Side-chain swaps in a nanobody against a mycobacterial RNase A-like domain-containing protein

Target, an RNase A-like domain-containing protein from Mycobacteriaceae: MERHVGQTLEDLSARLETTRLPAASSFDTIDEAAAAVSTTLQRNSQVIDEWLANGAVRYLELDAPFNGGAVLERGSAQAVAGTGARVVLKGDGNGGWLVLTGFPTP

Starting nanobody (both chains numbered sequentially, without an antibody scheme): QVQLVESGGGLVRTGGSLRLSCAASGSTYGSNSMKWYRQAPGLQREWIATIYGNSYTRYASSVEGRFTGSRENEETVYLYLNNLEPEDTAVYYCEVFDVDDEGDYWGQGTQVTVSS

In silico complex, binder last:
């Protein structure tokens, strides 16, 4: 989560230079990130329940609408507000899950 | 870096069947779902199936009961297309989200054409 909260344009640009990602992104604040994660989990509760029922194997990626944060696409000079959020869950080994990461998406 | 290659498309008559494959390289498949999308000319890309790491699969209502996804191994998933109809004509894409670099990767697509 740290690399996806409060990152500047310089931080996002550096991430693109060290990866092959088509975009790098960040929420503006911890409160914004928490709200986006909570909304994404709520909107995907059935998918989470089904994944848990099937053994919570590996990771589960979830998407929801979200407007905010900053998304820098490769080749762009300016970041734009995100239009979605992605949250990734991991099984906790005990029938539950935990949030591994979350970030805004274009 | 993850690269995806779809294959298995072709021309088939209404009622026919095809098997599409998606082969991934450069990433461990077991950390990620693999998704199938399709795009018909002039339409937006449509999600059709998600194949999770444990081989559990979800389908869009438009293809449920006719399409079946399966995972062969760490790098390869299949999509079995049965009882094909002309409206299934599209370019079919696979997509994976790589947890390690948090990137979305797409293949170049495979054409499926269903004739009357």
């Amino acid at each position: 989560m740290e690399r996806h909260v409060g990152q500047t344009l310089e931080d996002l640009s550096a991430r693109l230079e060290t990866t092959r990602l088509p975009a790098a992104s960040s929420f503006d604040t911890i409160d914004e990130a928490a709200a986006a994660v909570s909304t994404t989990l709520q909107r995907n509760s059935q998918v989470i329940d089904e994944w848990l029922a099937n053994g919570a194997v590996r990771y589960l990626e979830l998407d929801a609408p979200f407007n905010g944060g900053a998304v820098l696409e490769r080749g762009s000079a300016q970041a734009v507000a995100g239009t979605g959020a992605r949250v990734v869950l991991k099984g906790d080994g005990n029938g539950g899950w935990l949030v591994l990461t979350g970030f805004p998406t274009p | 870096q993850v690269q995806l290659v779809e294959s298995g498309g072709g021309l088939v008559r209404t009622g026919g069947s095809l098997r599409l494959s998606c082969a991934a390289s450069g990433s461990t498949y077991g950390s990620n779902s693999m998704k199938w999308y399709r795009q018909a000319p002039g339409l937006q890309r449509e999600w059709i199936a998600t194949i999770y790491g444990n081989s559990y699969t979800r389908y869009a209502s438009s293809v449920e009961g006719r399409f079946t996804g399966s995972r062969e191994n760490e790098e390869t998933v299949y999509l079995y297309l049965n009882n094909l109809e002309p409206e299934d004509t599209a370019v079919y894409y696979c997509e994976v989200f790589d947890v390690d670099d948090e990137g979305d990767y797409w293949g170049q697509g495979t054409q499926v054409t269903v004739s009357s």

All structures and effects on binding described here were computed, and none was measured.

Round 1. The swap F97N replaced a CDR3 ring that rested against target E61, R86, V88 and F103. It was predicted to destabilize the complex and was dropped. The variant could not be placed reliably on the target, so no new contacts could be assigned. A small polar amide was probably a poor substitute for a ring covering the nonpolar V88 and F103.

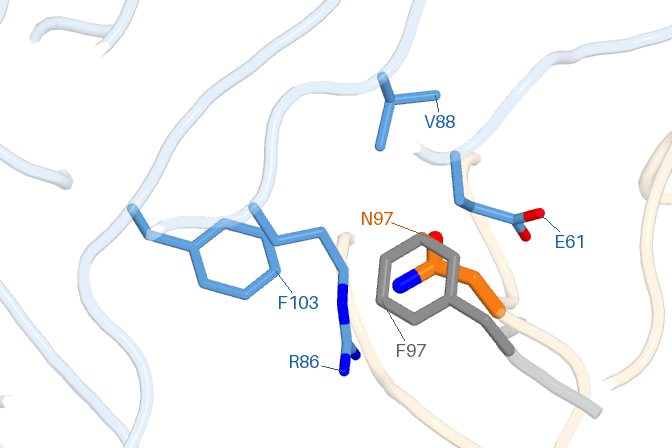
F97N beside target E61, R86, V88 and F103, with the old side chain in gray, the new one in orange and target residues in blue. The close-ups each come from a single predicted structure, whose polar contacts are dashed; the text goes by what most predictions agree on, which may be fewer bonds.

Round 2. In CDR2, N54F replaced an asparagine that only grazed the target's own N54. A large stabilization of the complex was predicted, and the variant became the parent sequence. The new ring held no consistent contact, so its own interactions did not explain the gain. Elsewhere, binder S31 hydrogen-bonded to target E61, while binder N32 met target W51 and formed a backbone hydrogen bond with target Y59. Binder Q1 left target R20, and binder Y56 lost its hydrogen bond to target E50. The swap may have acted by reseating the nanobody.

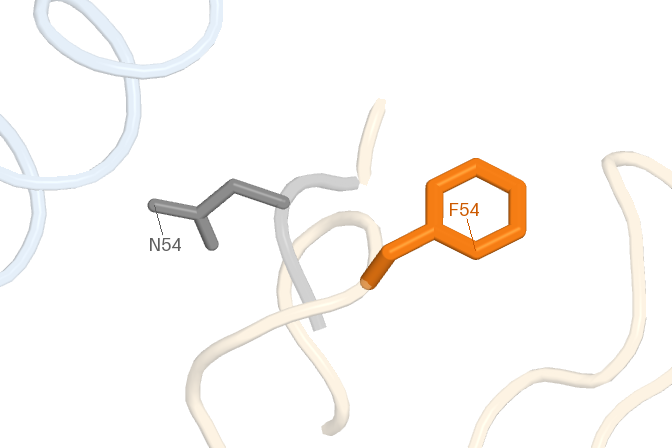
N54F, with the old binder laid onto the new pose and no target residue close enough to draw.

Round 3. Y29E and S31I were made together in CDR1. Y29 had leaned on target R58, while S31 had hydrogen-bonded to R58 through its backbone and also to target E61. The pair was predicted to destabilize the complex and was not kept. E29 only brushed target R58 and Y59, and I31 retained the backbone bond but lost the one to E61. Binder G30 and N32 also lost their backbone pairing with target Y59, although N32 bonded to that backbone in another way. Disturbed pairing was a plausible cause, but neither swap could be singled out.

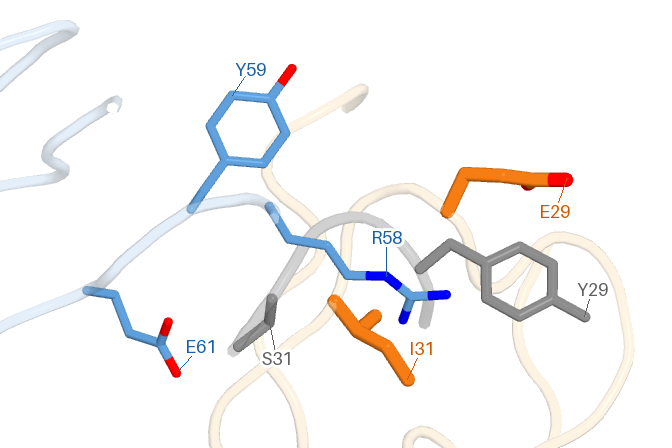
Y29E and S31I near target R58, Y59 and E61.

Round 4. F97Q and D101V both altered CDR3, where F97 lay against target E61, R86, V88 and F103, and D101 skimmed target L21. The prediction was a strongly destabilized complex, and the parent sequence was retained. No dependable binding mode emerged. As in round 1, an amide had replaced the ring, which made F97Q the likelier cause, though D101V may have contributed.

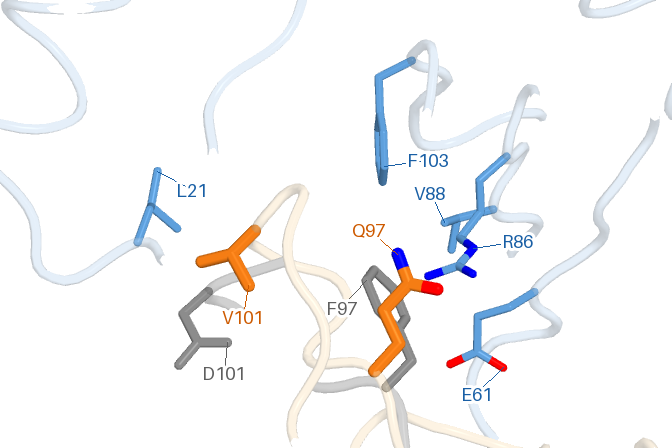
F97Q and D101V with target L21, E61, R86, V88 and F103.

Round 5. Y29Q in CDR1 was combined with R58K in CDR2. Binder Y29 had contacted target R58, and binder R58 had hydrogen-bonded to target N44. Predicted stability was essentially unchanged, and neither swap was adopted. Q29 and K58 each made only marginal contact with the former partner, suggesting that those interactions contributed little.

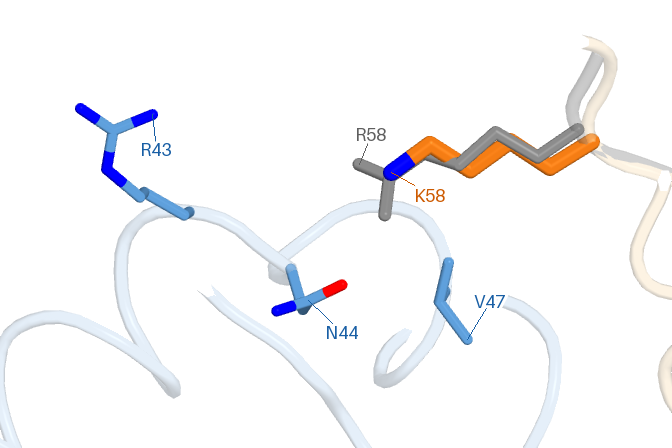
R58K near target R43, N44 and V47.

Round 6. T28V exchanged a hydroxyl for a methyl group at a CDR1 position with no persistent target contact. The swap was predicted to destabilize the complex and was discarded. V28 came just within reach of target R58, while binder S31 lost its backbone hydrogen bond to that residue. The threonine may have helped to shape the loop.

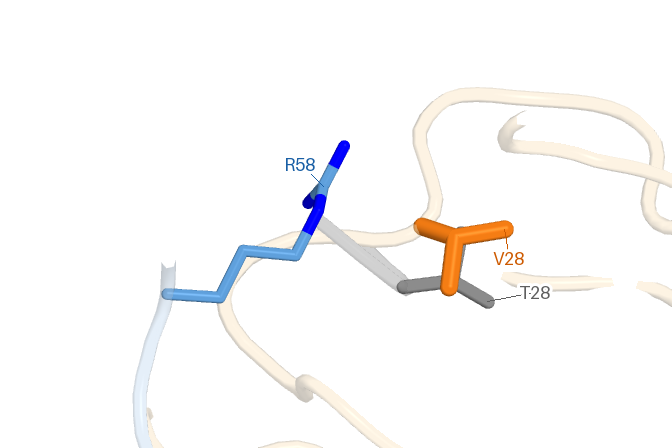
T28V beside target R58.

Round 7. D104L removed a CDR3 aspartate that formed a salt bridge with target R86. The complex was predicted to be about as stable as before, so the parent sequence stood. L104 lay against target R86 and F103, and binder K35 and Y37 also engaged R86, while binder N32, S55 and Y56 each gave up a contact. The new interactions apparently offset the lost ones, including the salt bridge.

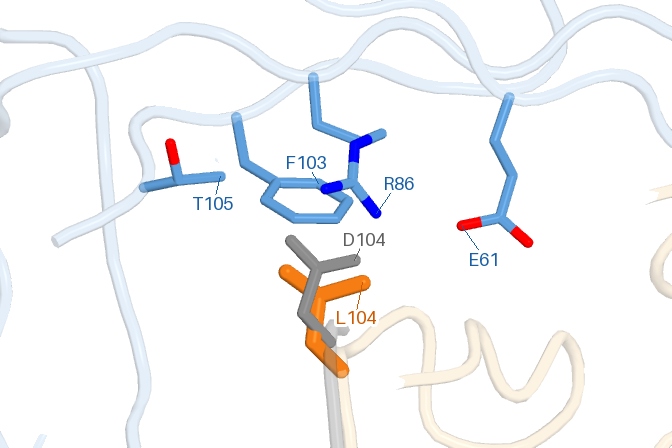
D104L with target E61, R86, F103 and T105, the old binder laid onto the new pose.

Round 8. D104L was tried again, now with Y56L in CDR2. D104 had paired with target R86, and Y56 had covered Q46, V47 and E50 on a target helix. Together the swaps were predicted to stabilize the complex, and both entered the parent sequence. L56 kept contact with V47 and E50, L104 met target R86 and F103, and binder F54 now reached E50. Since D104L alone had been neutral, the gain probably required Y56L, by itself or in combination. The smaller leucine may have let CDR2 settle better against the helix.

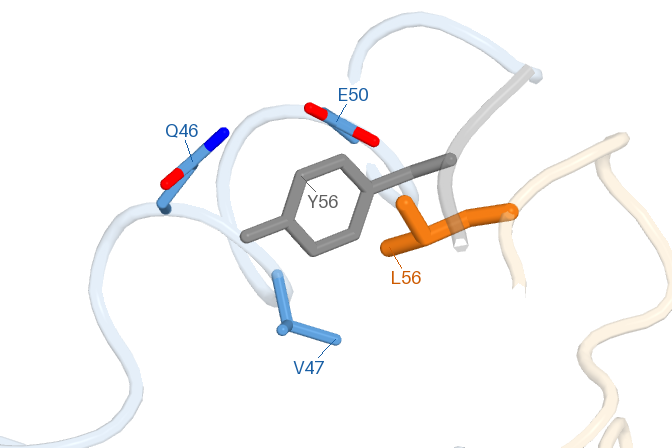
Y56L against target Q46, V47 and E50.

Round 9. E102H changed a CDR3 residue whose backbone hydrogen-bonded to target H4 and R15. No appreciable change in stability was predicted, and the swap was set aside. H102 kept the backbone bond to H4, lost the one to R15 and touched target L100. The negative charge therefore seemed dispensable.

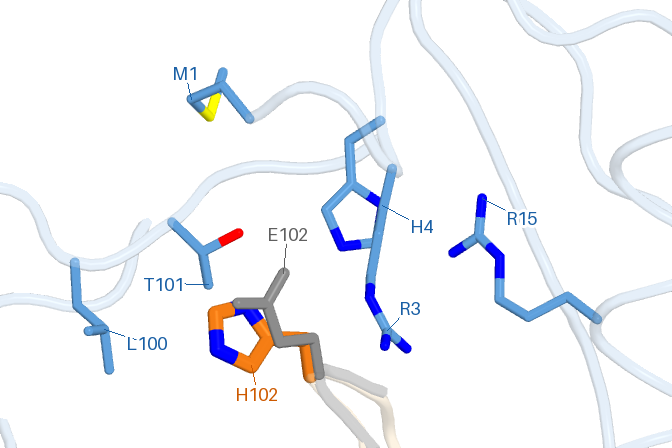
E102H among target M1, R3, H4, R15, L100 and T101.

Round 10. E102Q placed an amide at the same position, where the backbone of E102 bonded to target H4 and R15. This swap left predicted stability about level and was not taken forward. Q102 preserved the bond to H4 and formed one to target T101 in place of R15. The tolerance of both histidine and glutamine was consistent with a contact made mainly by the backbone.

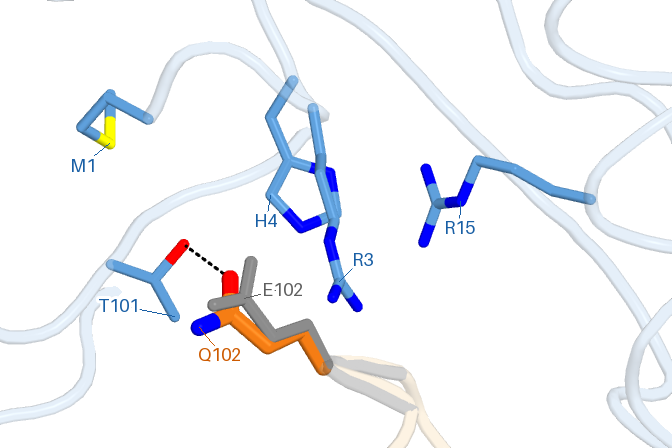
E102Q among target M1, R3, H4, R15 and T101.

Round 11. G30N and S31I were introduced in CDR1, where G30 paired backbone to backbone with target Y59 and S31 hydrogen-bonded to target E61. The variant was predicted to stabilize the complex and became the parent sequence. The backbone of N30 bonded to target R58 and Y59, and that of I31 to R58. Binder N32 traded its bonds with the backbone of target V57 and Y59 for bonds to R58 and E61, and binder E74 lost a salt bridge with R58. The loop seemed to have found a better arrangement, with N32 taking over E61. S31I had fared differently in round 3, so its effect probably depended on its neighbors.

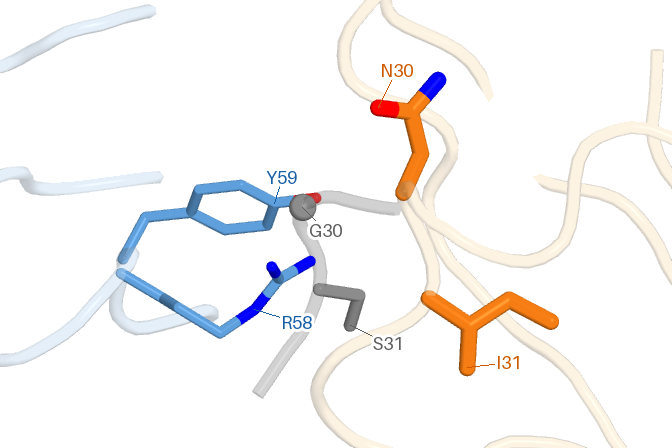
G30N and S31I beside target R58 and Y59, the old binder laid onto the new pose.

Round 12. D101E and L104P were combined in CDR3. D101 had touched target L21 and bonded through its backbone to target R15, while L104 had rested on target F103 and T105. Destabilization of the complex was predicted, and both swaps were dropped. E101 contacted target T19 and L21 without the R15 bond, and P104 only skirted target L21, P22 and R86. Binder N30 and N32 lost hydrogen bonds to target R58. Proline restricts the backbone and may have cost the packing on F103, although its effect was not isolated.

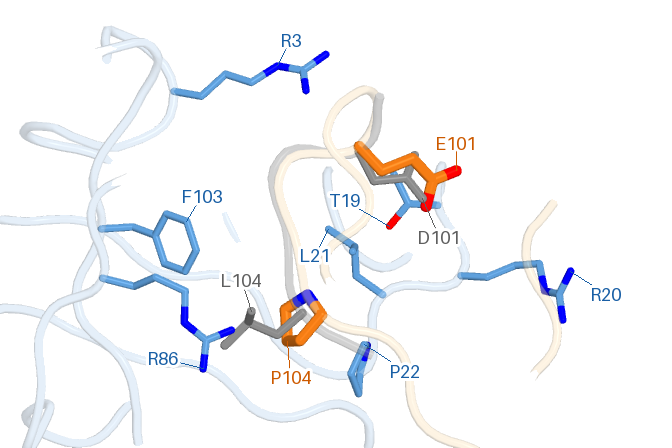
D101E and L104P with target R3, T19, R20, L21, P22, R86 and F103.

Round 13. L104V shortened the CDR3 side chain that spanned target F103 and T105. This swap was predicted to destabilize the complex, so leucine stayed. V104 reached F103 but not T105, and binder N32 no longer packed against target E61. Valine probably offered too little reach and, unlike the original aspartate, had no salt bridge to compensate.

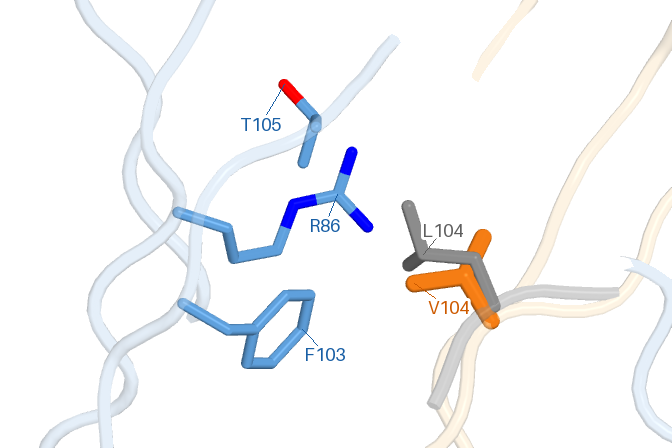
L104V near target R86, F103 and T105.

Round 14. Y29E was tested alone, at a CDR1 position whose backbone now hydrogen-bonded to target R58. It was predicted to stabilize the complex and was carried into the parent sequence. E29 kept that bond, while binder N30 lost its own to R58, so the contacts did not account for the gain. A negative charge near the arginine may have helped, though no salt bridge appeared. The contrast with round 3 suggested that any benefit depended on the remodeled loop.

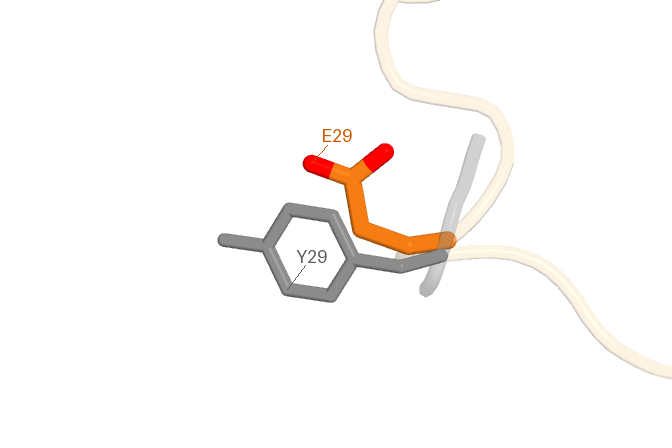
Y29E, with no target residue close enough to draw.

Round 15. F54N restored the original CDR2 asparagine in place of a ring that by now nestled among target V47, E50, W51, N54 and L60. The reversion was predicted to destabilize the complex and was rejected. The asparagine made only glancing contact with target E50, W51 and N54, and binder N30, N32 and F97 each lost an interaction with target Y59. In agreement with round 2, this largely nonpolar patch appeared to prefer the ring.

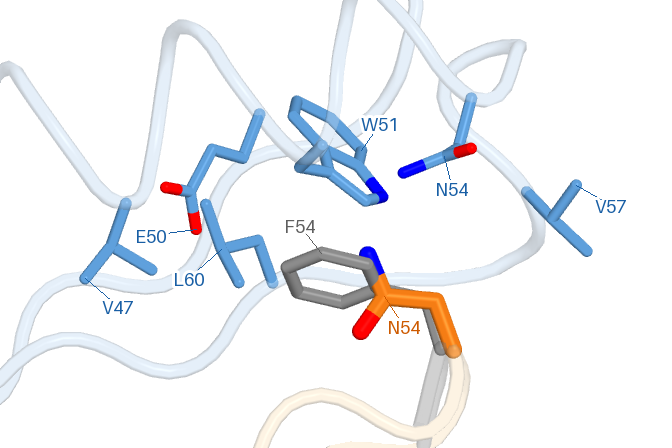
F54N with target V47, E50, W51, N54, V57 and L60.

Round 16. F97M and Y105Q replaced two aromatic residues of CDR3. F97 had contacted target Y59, E61, V88, T101 and F103, and Y105 had lain along target R20, L21 and P22. A large destabilization was predicted, and the parent sequence was kept. M97 held E61, V88 and F103 but lost Y59 and T101, while Q105 scarcely reached its patch. Binder N32 also lost its hydrogen bond to target E61. Reduced packing at both sites was the likely cause, in unknown proportions.

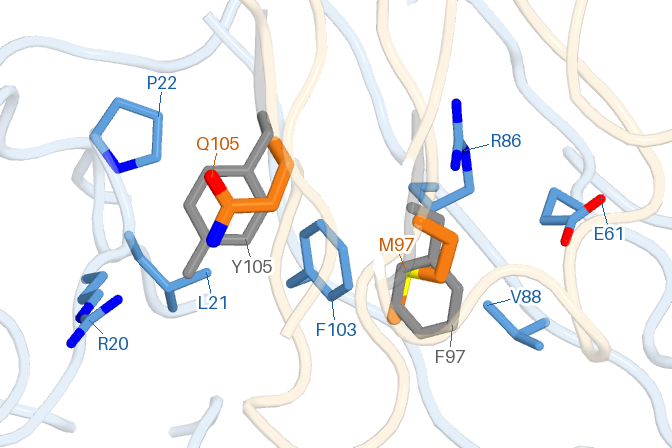
F97M and Y105Q with target R20, L21, P22, E61, R86, V88 and F103.

Round 17. Y52N replaced a CDR2 tyrosine seated against target V47 and L60. The swap was predicted to destabilize the complex and went no further. N52 had no lasting target contact, and binder N32 and S33 both lost hydrogen bonds to target E61. The ring probably covered the aliphatic side chains while also holding CDR1 in position.

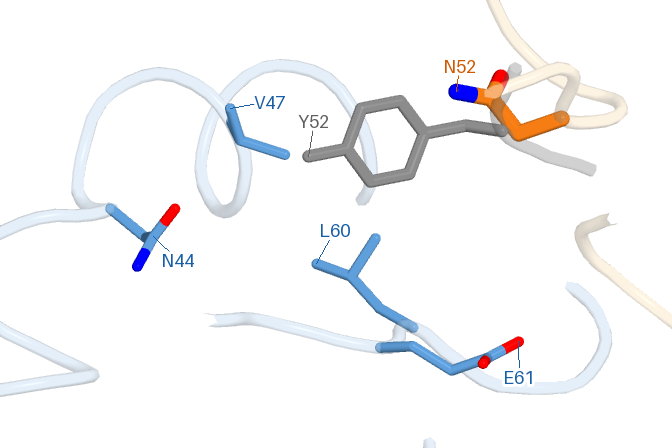
Y52N near target N44, V47, L60 and E61.

Round 18. F54I in CDR2 was paired with Y105R in CDR3. F54 had touched target V47, E50, W51, N54 and L60, and Y105 had touched target R20, L21 and P22. The pair was predicted to destabilize the complex strongly and was discarded. I54 no longer reached V47 or L60. R105 hydrogen-bonded to the backbone of target T19 and R20, but of its former packing partners it kept only L21. The new bonds apparently did not repay the lost aromatic surface, although the two swaps could not be weighed separately.

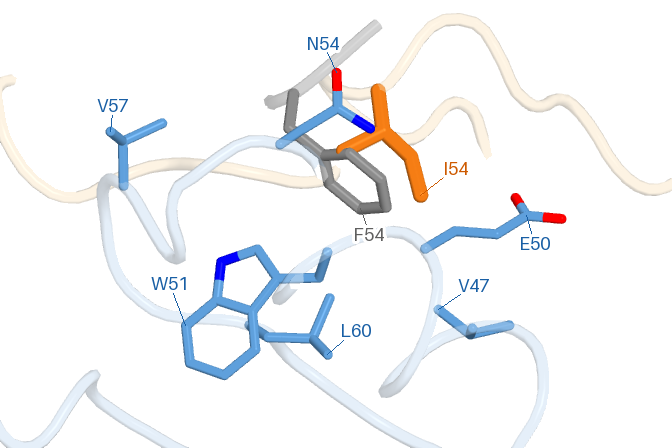
F54I with target V47, E50, W51, N54, V57 and L60.

Round 19. N30D in CDR1 was made with L56I in CDR2. The backbone of N30 had bonded to target Y59, and L56 had contacted target V47 and E50. The model predicted a destabilized complex, and neither swap was retained. D30 leaned on Y59 without the hydrogen bond, I56 kept only E50, and binder N32 lost its hold on target E61. Either the added charge or the altered branching could have been responsible.

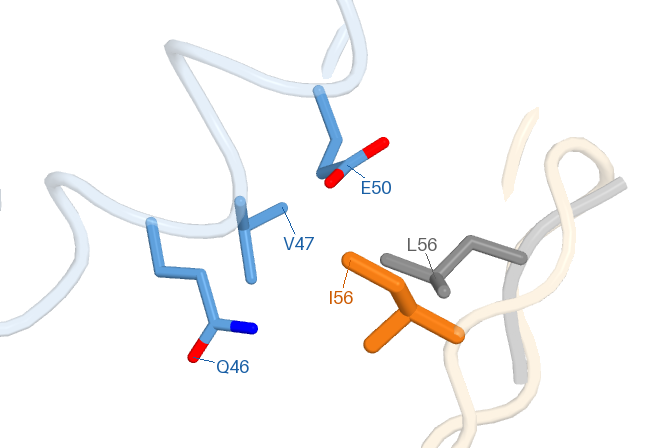
L56I against target Q46, V47 and E50.

The best design was the parent sequence from round 14, which carried Y29E, G30N, S31I, N54F, Y56L and D104L. Its interface was modeled with confidence, and its complex was predicted to be far more stable than the starting one.

Final nanobody: QVQLVESGGGLVRTGGSLRLSCAASGSTENINSMKWYRQAPGLQREWIATIYGFSLTRYASSVEGRFTGSRENEETVYLYLNNLEPEDTAVYYCEVFDVDDEGLYWGQGTQVTVSS

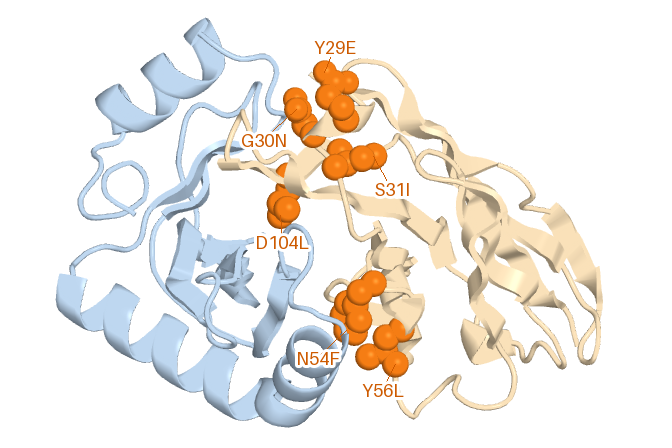
The final complex, with the target in pale blue, the binder in pale orange and the side chains that differ from the start as orange spheres.

Overall, the predictions favored aromatic cover over the target's nonpolar patches. Binder F97 suited the strand surface around target V88 and F103, while binder Y52 and F54 suited the patch around target V47, W51 and L60. Replacing any of these with asparagine was unfavorable. Binder Y105 also appeared useful against target R20, L21 and P22, though it was only changed alongside other swaps. Leucine served at binder position 56, against target V47 and E50, and at position 104, where it matched aspartate and outperformed valine.

Along target R58, Y59 and E61, the predictions favored a CDR1 that supplied backbone hydrogen bonds, with polar binder N32 and S33 engaging E61. Swaps in this loop depended on one another and were best judged in combination. Binder K35 and E95 formed salt bridges with target D63 and R86, respectively, but were not varied, and binder position 102 tolerated other polar side chains. The main things to avoid, by these predictions, were shrinking the aromatic anchors, shortening the leucine at 104 and disturbing the hydrogen bonds between CDR1 and target E61 without replacing them.